# Substitutions in a minibinder against a DUF551 domain-containing protein

A tryptophan on one of the target's strands marked the binding site, amid other strand residues and loops rich in acidic side chains. The target was a DUF551 domain-containing protein, and the starting design was a 91-residue minibinder.

Target sequence: MKLTNEQIKAKYPETAQRLIGERRVLRRLLNAIRGSGYTFRINNGEDFECDFTQDVVTGMDACMATDEDHVVVYRARPDDGTYERIGKFWLVYGNSPEEVIADYSALQSLESMFSRWFDEATEGE

Starting binder sequence: MLTATLEYGRRLDLELVKRKLEEIQNDVRVDGNTATFTRRFPKRAPVVVEFTNEGSSVRVTLRGTSEVTREDLERNRRFAERQVRAALAAQ

Structure prediction before any mutation:
Amino acid sequence: MKLTNEQIKAKYPETAQRLIGERRVLRRLLNAIRGSGYTFRINNGEDFECDFTQDVVTGMDACMATDEDHVVVYRARPDDGTYERIGKFWLVYGNSPEEVIADYSALQSLESMFSRWFDEATEGE
Amino acid sequence: MLTATLEYGRRLDLELVKRKLEEIQNDVRVDGNTATFTRRFPKRAPVVVEFTNEGSSVRVTLRGTSEVTREDLERNRRFAERQVRAALAAQ
């Protein structure tokens, strides 16, 4: 979604508070992934809406075109820089900010890190 | 048991759908004219999605227990529609 909070309030006045809160959780999640040095792609159930990126703006723009998204998370292999999938988040919109992250999965050794990202993204929601 | 059924006037390339779904969905099984997978989330009842080729068309069936909410059934129906439309466009 390529809208600012001001544009959301103008275009969707009845749902603006929920949409802004959902975007806040999403932004926190993507920042946590990027801040830990990992890469993501966004898939809306049809195809990938953005290529491999650490750019939070790119990720935010690729999300929320439909009622659910998948944030697929990767790390670069040290040998050749290709990407290894390390986990994903299932996102569901349209309920409340604290319900945006519906589930996640990760490689067993990284489960506590994904749990921390979940907690950071939903803190205060 | 809750169900929803949709039909599209073209056959679906089920192996293409399986390859695309495996990027984000586990346990996609293709058996003859049918592709099947289960949408599972914590705190939500699972929904079974099935794509069945019949003649020149594909039927989409979503099934769940009475614990499936109407909103979750509709969300999973929209997900399945996106998969069908994407696969048909790519064929």

All structures and binding effects described here were computed, and none was measured in the laboratory.

In the starting model, the binder's first helix lay against target Asp47, Phe48 and the neighbouring strands. Its second helix met the target loops around Gly45 and Asp67, and a binder loop reached target Trp90 and Asp103. Each variant was made from the current lead, the best design up to that point, and compared with it. Residues belong to the binder unless identified as the target's.

(1) Tyrosine in place of Glu23, in the first helix, was predicted to destabilize the complex severely. The glutamate had rested against target Phe48 and made a backbone hydrogen bond to target Arg85, whereas the variant could not be placed reliably. With target Arg41 and Arg85 nearby, an acidic side chain may have suited this spot better than a bulky neutral ring.

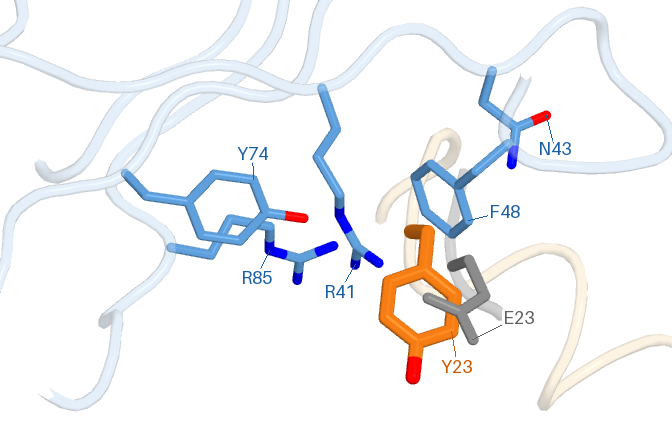
Tyrosine in place of Glu23 near target Arg41, Phe48 and Arg85, with the old side chain gray, the new one orange and target residues blue. The close-ups each come from a single predicted structure, whose polar contacts are dashed; the text goes by what most predictions agree on, which may be fewer bonds.

(2) Glutamate in place of Arg75 and tyrosine in place of Phe79, both in the second helix, made the design far less likely to bind, by the model. Arg75 had formed a salt bridge with target Glu68 and touched target Val92, while Phe79 had covered target Gly45. No dependable binding mode emerged. Charge repulsion from target Glu68 was a plausible cause, although the added hydroxyl could also have contributed.

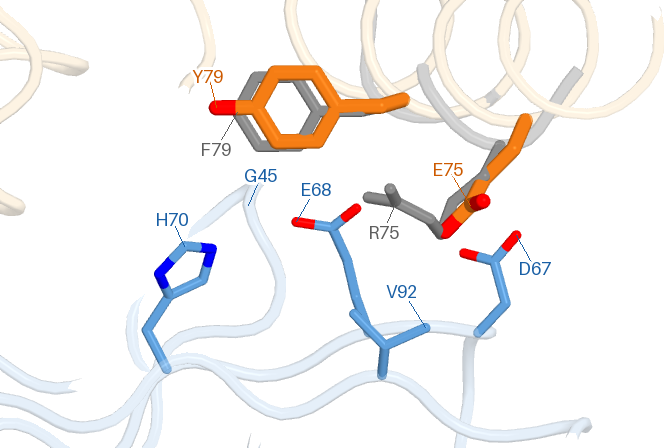
Glutamate in place of Arg75 and tyrosine in place of Phe79, overlaid on the earlier pose near target Gly45, Glu68 and Val92.

(3) A variant with leucine in place of Ile24, in the first helix, and isoleucine in place of Phe79 showed a steep fall in predicted binding. Ile24 had fitted against target Asn43 and His70, with a backbone hydrogen bond to target Lys88. The variant's position was uncertain. Both substitutions preserved hydrophobicity, which suggested that shape mattered at one or both sites.

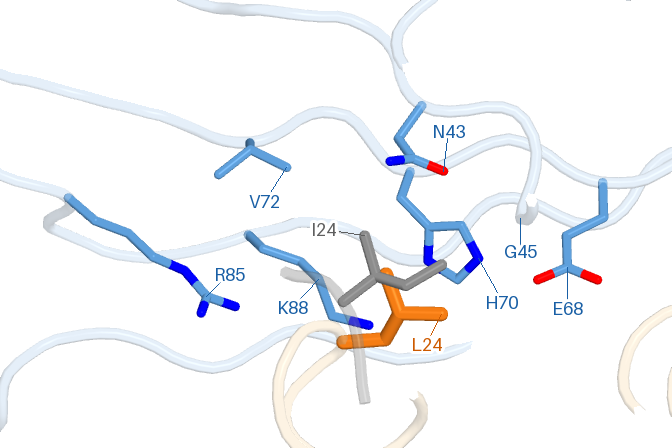
Leucine in place of Ile24 near target Asn43, His70, Val72 and Lys88.

(4) Asparagine in place of Lys20, in the first helix, together with leucine in place of Phe79, was predicted to diminish binding. The pair removed the charge that had bridged to target Asp47 and the ring over target Gly45, and the model found no convincing arrangement. Either loss could have been responsible, and the starting design remained the current lead.

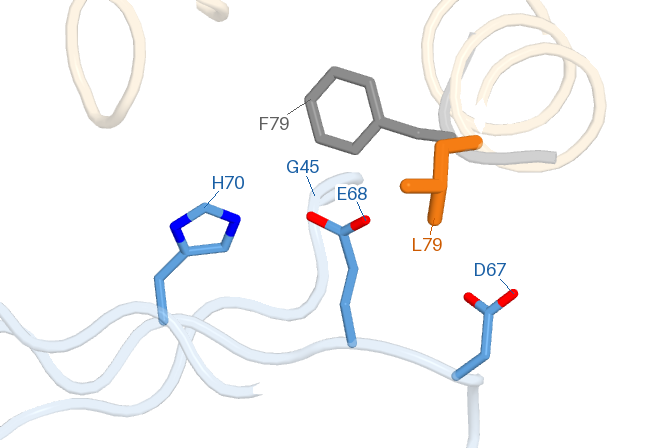
Leucine in place of Phe79, overlaid on the earlier pose near target Gly45, Glu68 and His70.

(5) Arginine in place of Lys20 and phenylalanine in place of Gln83, in the second helix, were predicted to stabilize the complex. At position 20, the salt bridge to target Asp47 gave way to a hydrogen bond with the backbone of target Glu46. Gln83 had hydrogen bonded to the backbone of target Gly45, which Phe83 only grazed. Arginine's broad hydrogen-bonding group may have suited this loop, but neither substitution was tested alone. Both were carried forward.

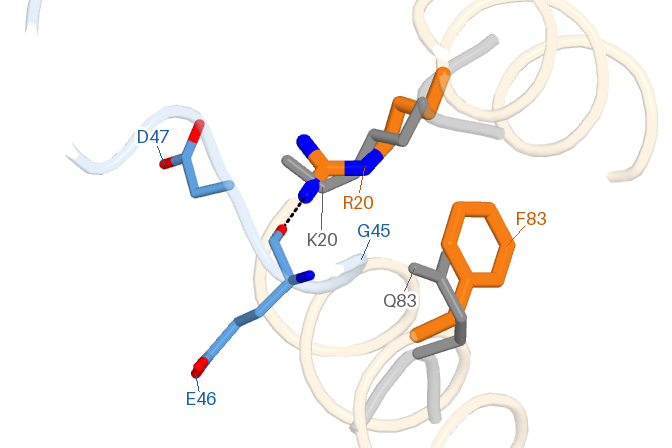
Arginine in place of Lys20 and phenylalanine in place of Gln83 beside target Gly45, Glu46 and Asp47.

(6) Aspartate in place of Glu23 left predicted binding essentially unchanged. The shorter residue kept the contact with target Phe48 and restored the backbone hydrogen bond to target Arg85, which Glu23 lacked in the current lead. A carboxylate of either length thus seemed acceptable, and the glutamate was retained.

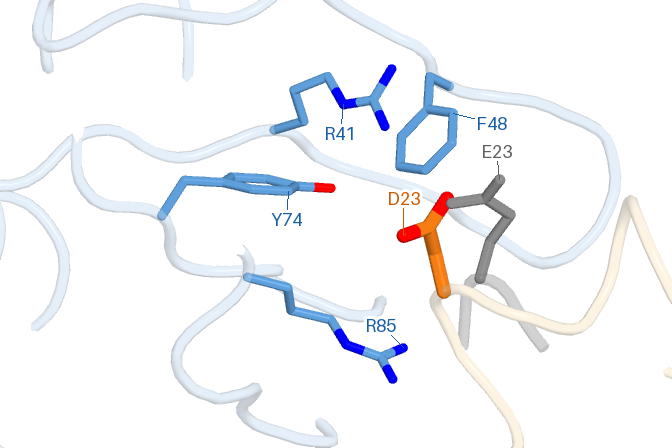
Aspartate in place of Glu23 near target Arg41, Phe48, Tyr74 and Arg85.

(7) With asparagine in place of Pro42 and arginine in place of Lys43, both in a loop, the design was more likely to bind, by the model. Pro42 had simply leaned on target Asp103, and Asn42 added a hydrogen bond to it. Arg43 bonded to the backbone of target Glu98, where the lysine had found no lasting partner. Hydrogen-bond donors plausibly suited this acidic patch, though the credit could not be divided. The variant became the current lead despite losing the salt bridge between Arg75 and target Glu68.

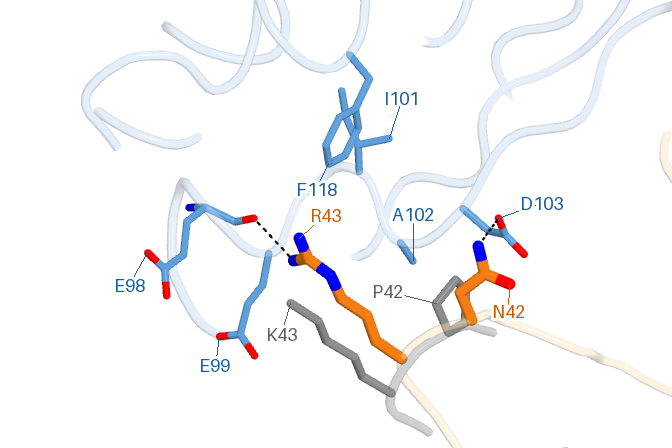
Asparagine in place of Pro42 and arginine in place of Lys43 near target Glu98, Asp103 and Phe118.

(8) Leucine in place of Phe41, in the same loop, and phenylalanine in place of Glu71, in the second helix, were predicted to diminish binding sharply. Phe41 had contacted target Trp90 and Ala102, while Glu71 had only brushed target Gly94 and Asn95. The variant had no reliable placement, so its contacts could not show which substitution was at fault.

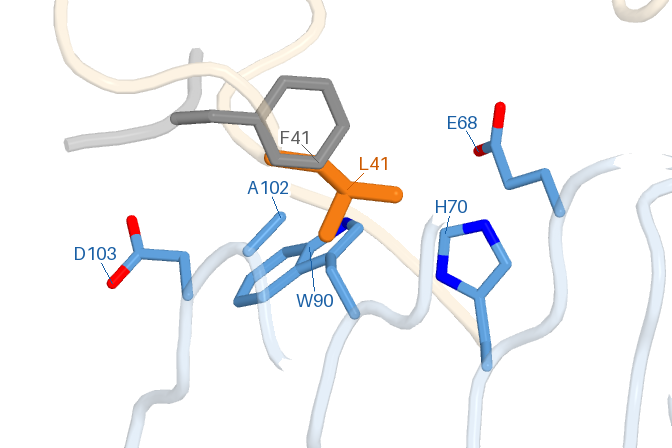
Leucine in place of Phe41, overlaid on the earlier pose near target Trp90, Ala102 and Asp103.

(9) Tryptophan in place of Arg20 greatly destabilized the modelled complex. Arg20 had hydrogen bonded to the backbone of target Glu46, and the variant settled into no clear orientation. A rigid, uncharged ring was probably a poor replacement for a flexible cation beside target Glu46 and Asp47.

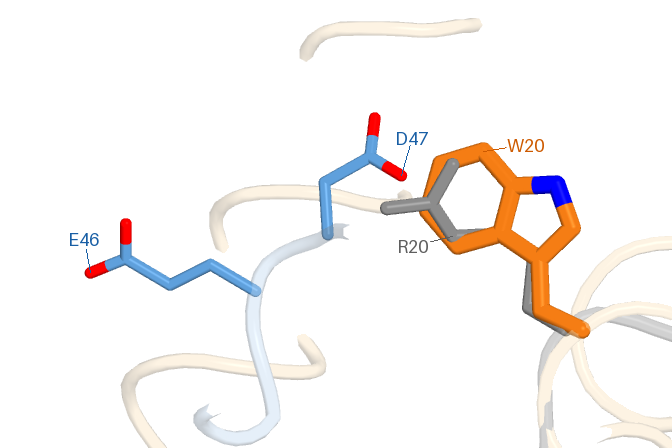
Tryptophan in place of Arg20, overlaid on the earlier pose beside target Glu46 and Asp47.

(10) Tyrosine in place of the loop residue Arg40 was predicted to boost binding. The arginine had made only glancing contact with target Asp103, whereas the tyrosine lay against target Trp90, an aromatic pairing that may have helped seat the loop. Phe41 exchanged target Ala102 for target Ser105 and gained a backbone hydrogen bond to target Asp103. Ile24 reached target Phe48, while Arg43 lost its bond to target Glu98. Tyr40 joined the current lead.

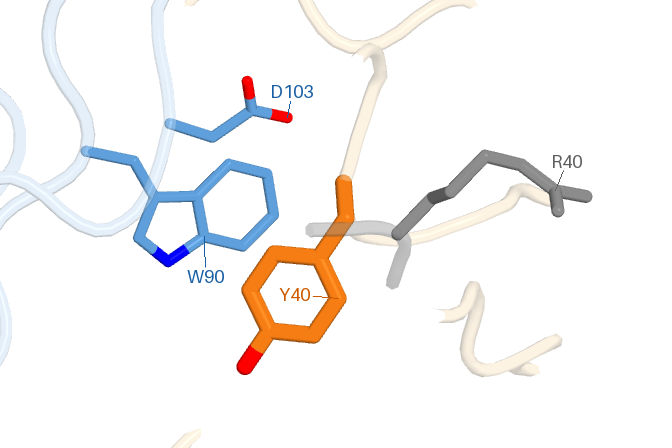
Tyrosine in place of Arg40 near target Trp90 and Asp103.

(11) Leucine in place of Glu23 made binding much less likely, by the model. The glutamate had sat against target Phe48, seemingly a good partner for leucine, yet no trustworthy complex resulted. Together with the tyrosine and aspartate variants, this pointed to a preference for negative charge at position 23.

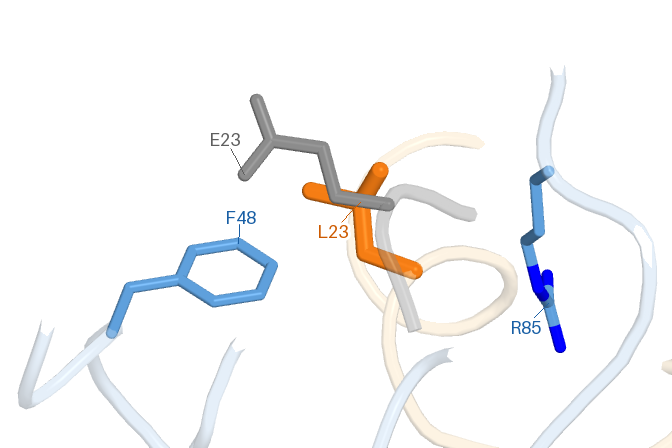
Leucine in place of Glu23 near target Phe48 and Arg85.

(12) Glutamine in place of Asp72, in the second helix, was predicted to destabilize the complex markedly. Neither residue touched the target consistently. Elsewhere, Ile24 parted from target Phe48, Tyr40 from target Trp90 and Arg44 from target Ala102, although Arg82 gained a salt bridge with target Glu68. The effect appeared indirect, and contacts at position 72 did not explain it.

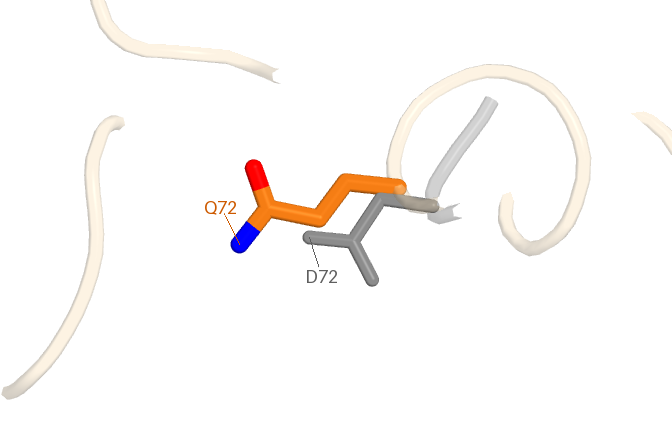
Glutamine in place of Asp72, with no target residue close enough to be drawn.

(13) Glutamate in place of Arg75, combined with histidine in place of Arg82 in the same helix, greatly diminished predicted binding. Arg82 had formed a salt bridge with target Asp67, bonded to the backbone of target Asn44 and touched target Glu46 and Thr66. The binder now sat differently, with His82 against target Val92, Glu99 and Ala102 and hydrogen bonded to the backbone of that glutamate. Glu75 had no stable partner, whereas Arg75 had touched target Val92. Losing positive charge probably weakened the helix's match to the acidic surface.

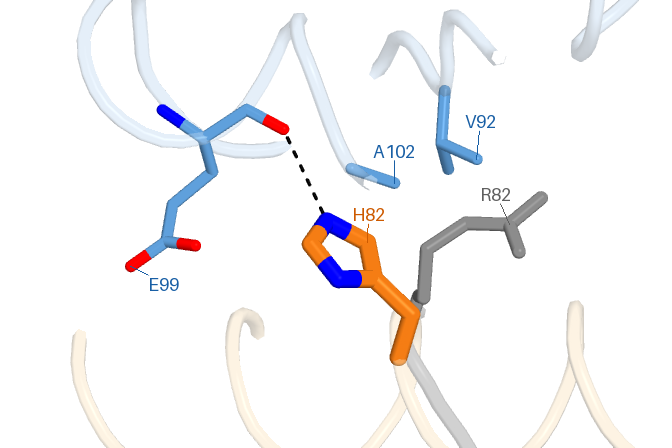
Histidine in place of Arg82 near target Val92, Glu99 and Ala102, with the earlier binder overlaid on the new pose.

(14) With glutamate in place of Ile24, the complex was predicted to be far less stable. The isoleucine had nestled among target Asn43, Phe48 and Val72 while its backbone bonded to target Lys88. The variant could not be positioned with confidence, consistent with the cost of burying a charge against a largely nonpolar patch.

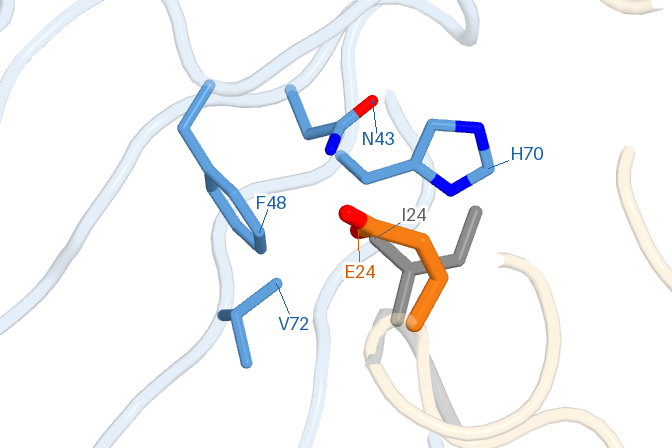
Glutamate in place of Ile24, overlaid on the earlier pose near target Asn43, Phe48, His70 and Val72.

(15) Leucine in place of Phe79, this time alone, was predicted to diminish binding severely. The ring had lain across target Gly45 and Glu68, and without it the binding mode was unresolved. A flat aromatic face can approach the exposed backbone at a glycine closely, which branched leucine may have been unable to do.

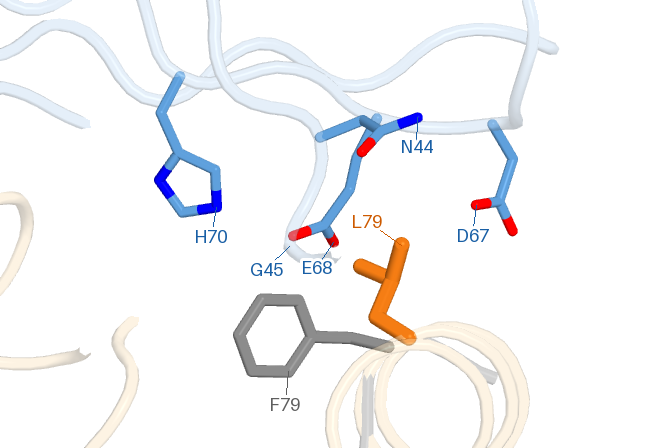
Leucine in place of Phe79, overlaid on the earlier pose near target Asn44, Gly45, Glu68 and His70.

(16) Tyrosine in place of Asn26, in the loop after the first helix, was predicted to stabilize the complex. Asn26 had hydrogen bonded to target Lys88. Tyr26 bonded to both target Lys88 and His70 and also packed against them, presumably because its ring supplied surface and extended the reach of a polar group. Gln25 gained a hydrogen bond to target Arg85 and contact with target Lys88, while Phe41 left target Ser105. This variant became the current lead.

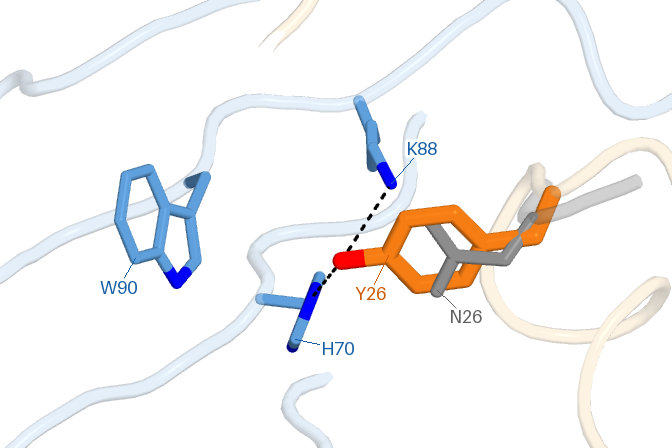
Tyrosine in place of Asn26 near target His70, Lys88 and Trp90.

(17) Glycine in place of Gln25, in the same loop, made no appreciable difference to predicted binding. Gln25 had hydrogen bonded to target Arg85 and lain along target Arg85, Gly87 and Lys88. Gly25 instead made a backbone hydrogen bond to target Lys88, while Ile24 and Tyr26 lost their bonds to that lysine and Ile24 left target His70. The new bond may have offset these losses. Gln25 was kept.

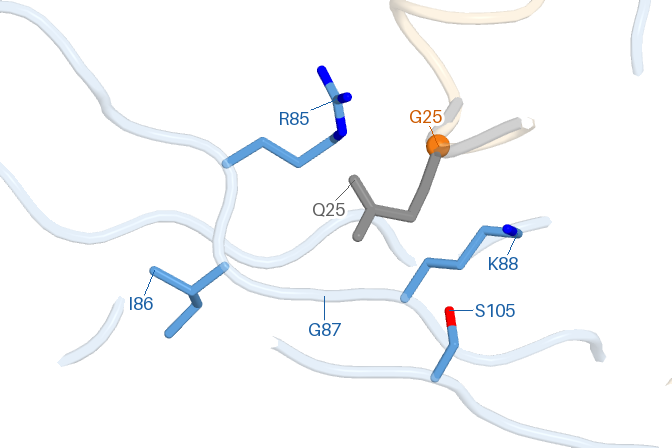
Glycine in place of Gln25 near target Arg85, Gly87 and Lys88.

(18) Leucine in place of Phe41, on its own, left the design about as likely to bind, by the model. Leu41 preserved the backbone hydrogen bond to target Asp103 and added contact with target Trp90, so the ring appeared dispensable. This cast suspicion on Phe71 in variant 8, although the current lead had changed in between. The substitution was not adopted.

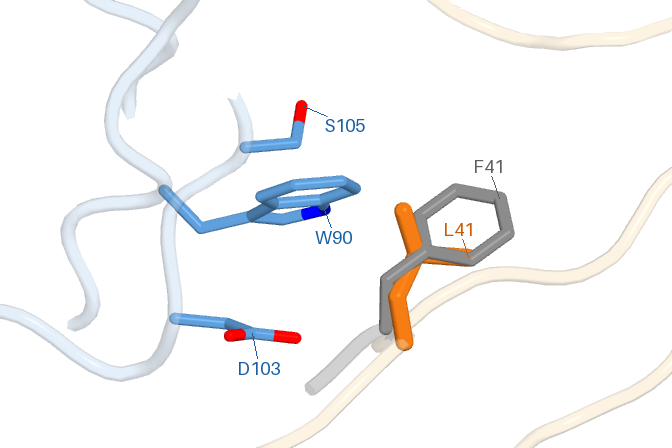
Leucine in place of Phe41 near target Trp90, Asp103 and Ser105.

The best design overall was variant 16, which was predicted to bind far better than the starting design. It carried the new residues Arg20, Tyr26, Tyr40, Asn42, Arg43 and Phe83.

Final binder sequence: MLTATLEYGRRLDLELVKRRLEEIQYDVRVDGNTATFTRYFNRRAPVVVEFTNEGSSVRVTLRGTSEVTREDLERNRRFAERFVRAALAAQ

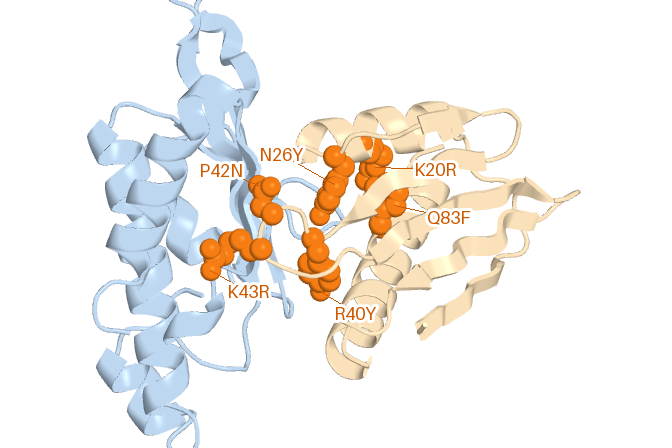
The whole final complex, with the target pale blue, the binder pale orange and side chains that differ from the start as orange spheres.

The predictions favored a binder that met the target's acidic surface with arginines. In the final model, Arg78 and Arg82 paired with target Asp67, Arg39 paired with target Glu68, Arg20 bonded to the backbone of target Glu46, and Arg75 touched target Val92. The preferred packing residues were isoleucine at 24, against target Phe48 and Val72, and phenylalanine at 79, over target Gly45. Position 23 favored an acidic side chain, and position 26 a tyrosine reaching target His70 and Lys88. Tyrosine at 40 was also favored, although its contact with target Trp90 did not persist in the final model, as was the pair Asn42 and Arg43. Positions 25 and 41 tolerated glycine and leucine, respectively.

The predictions argued against tryptophan at 20, tyrosine or leucine at 23, negative charge at 24, leucine at 79 and glutamine at 72, even though that last position lay off the interface. Glutamate at 75 was also disfavored in both pairings in which it was tried.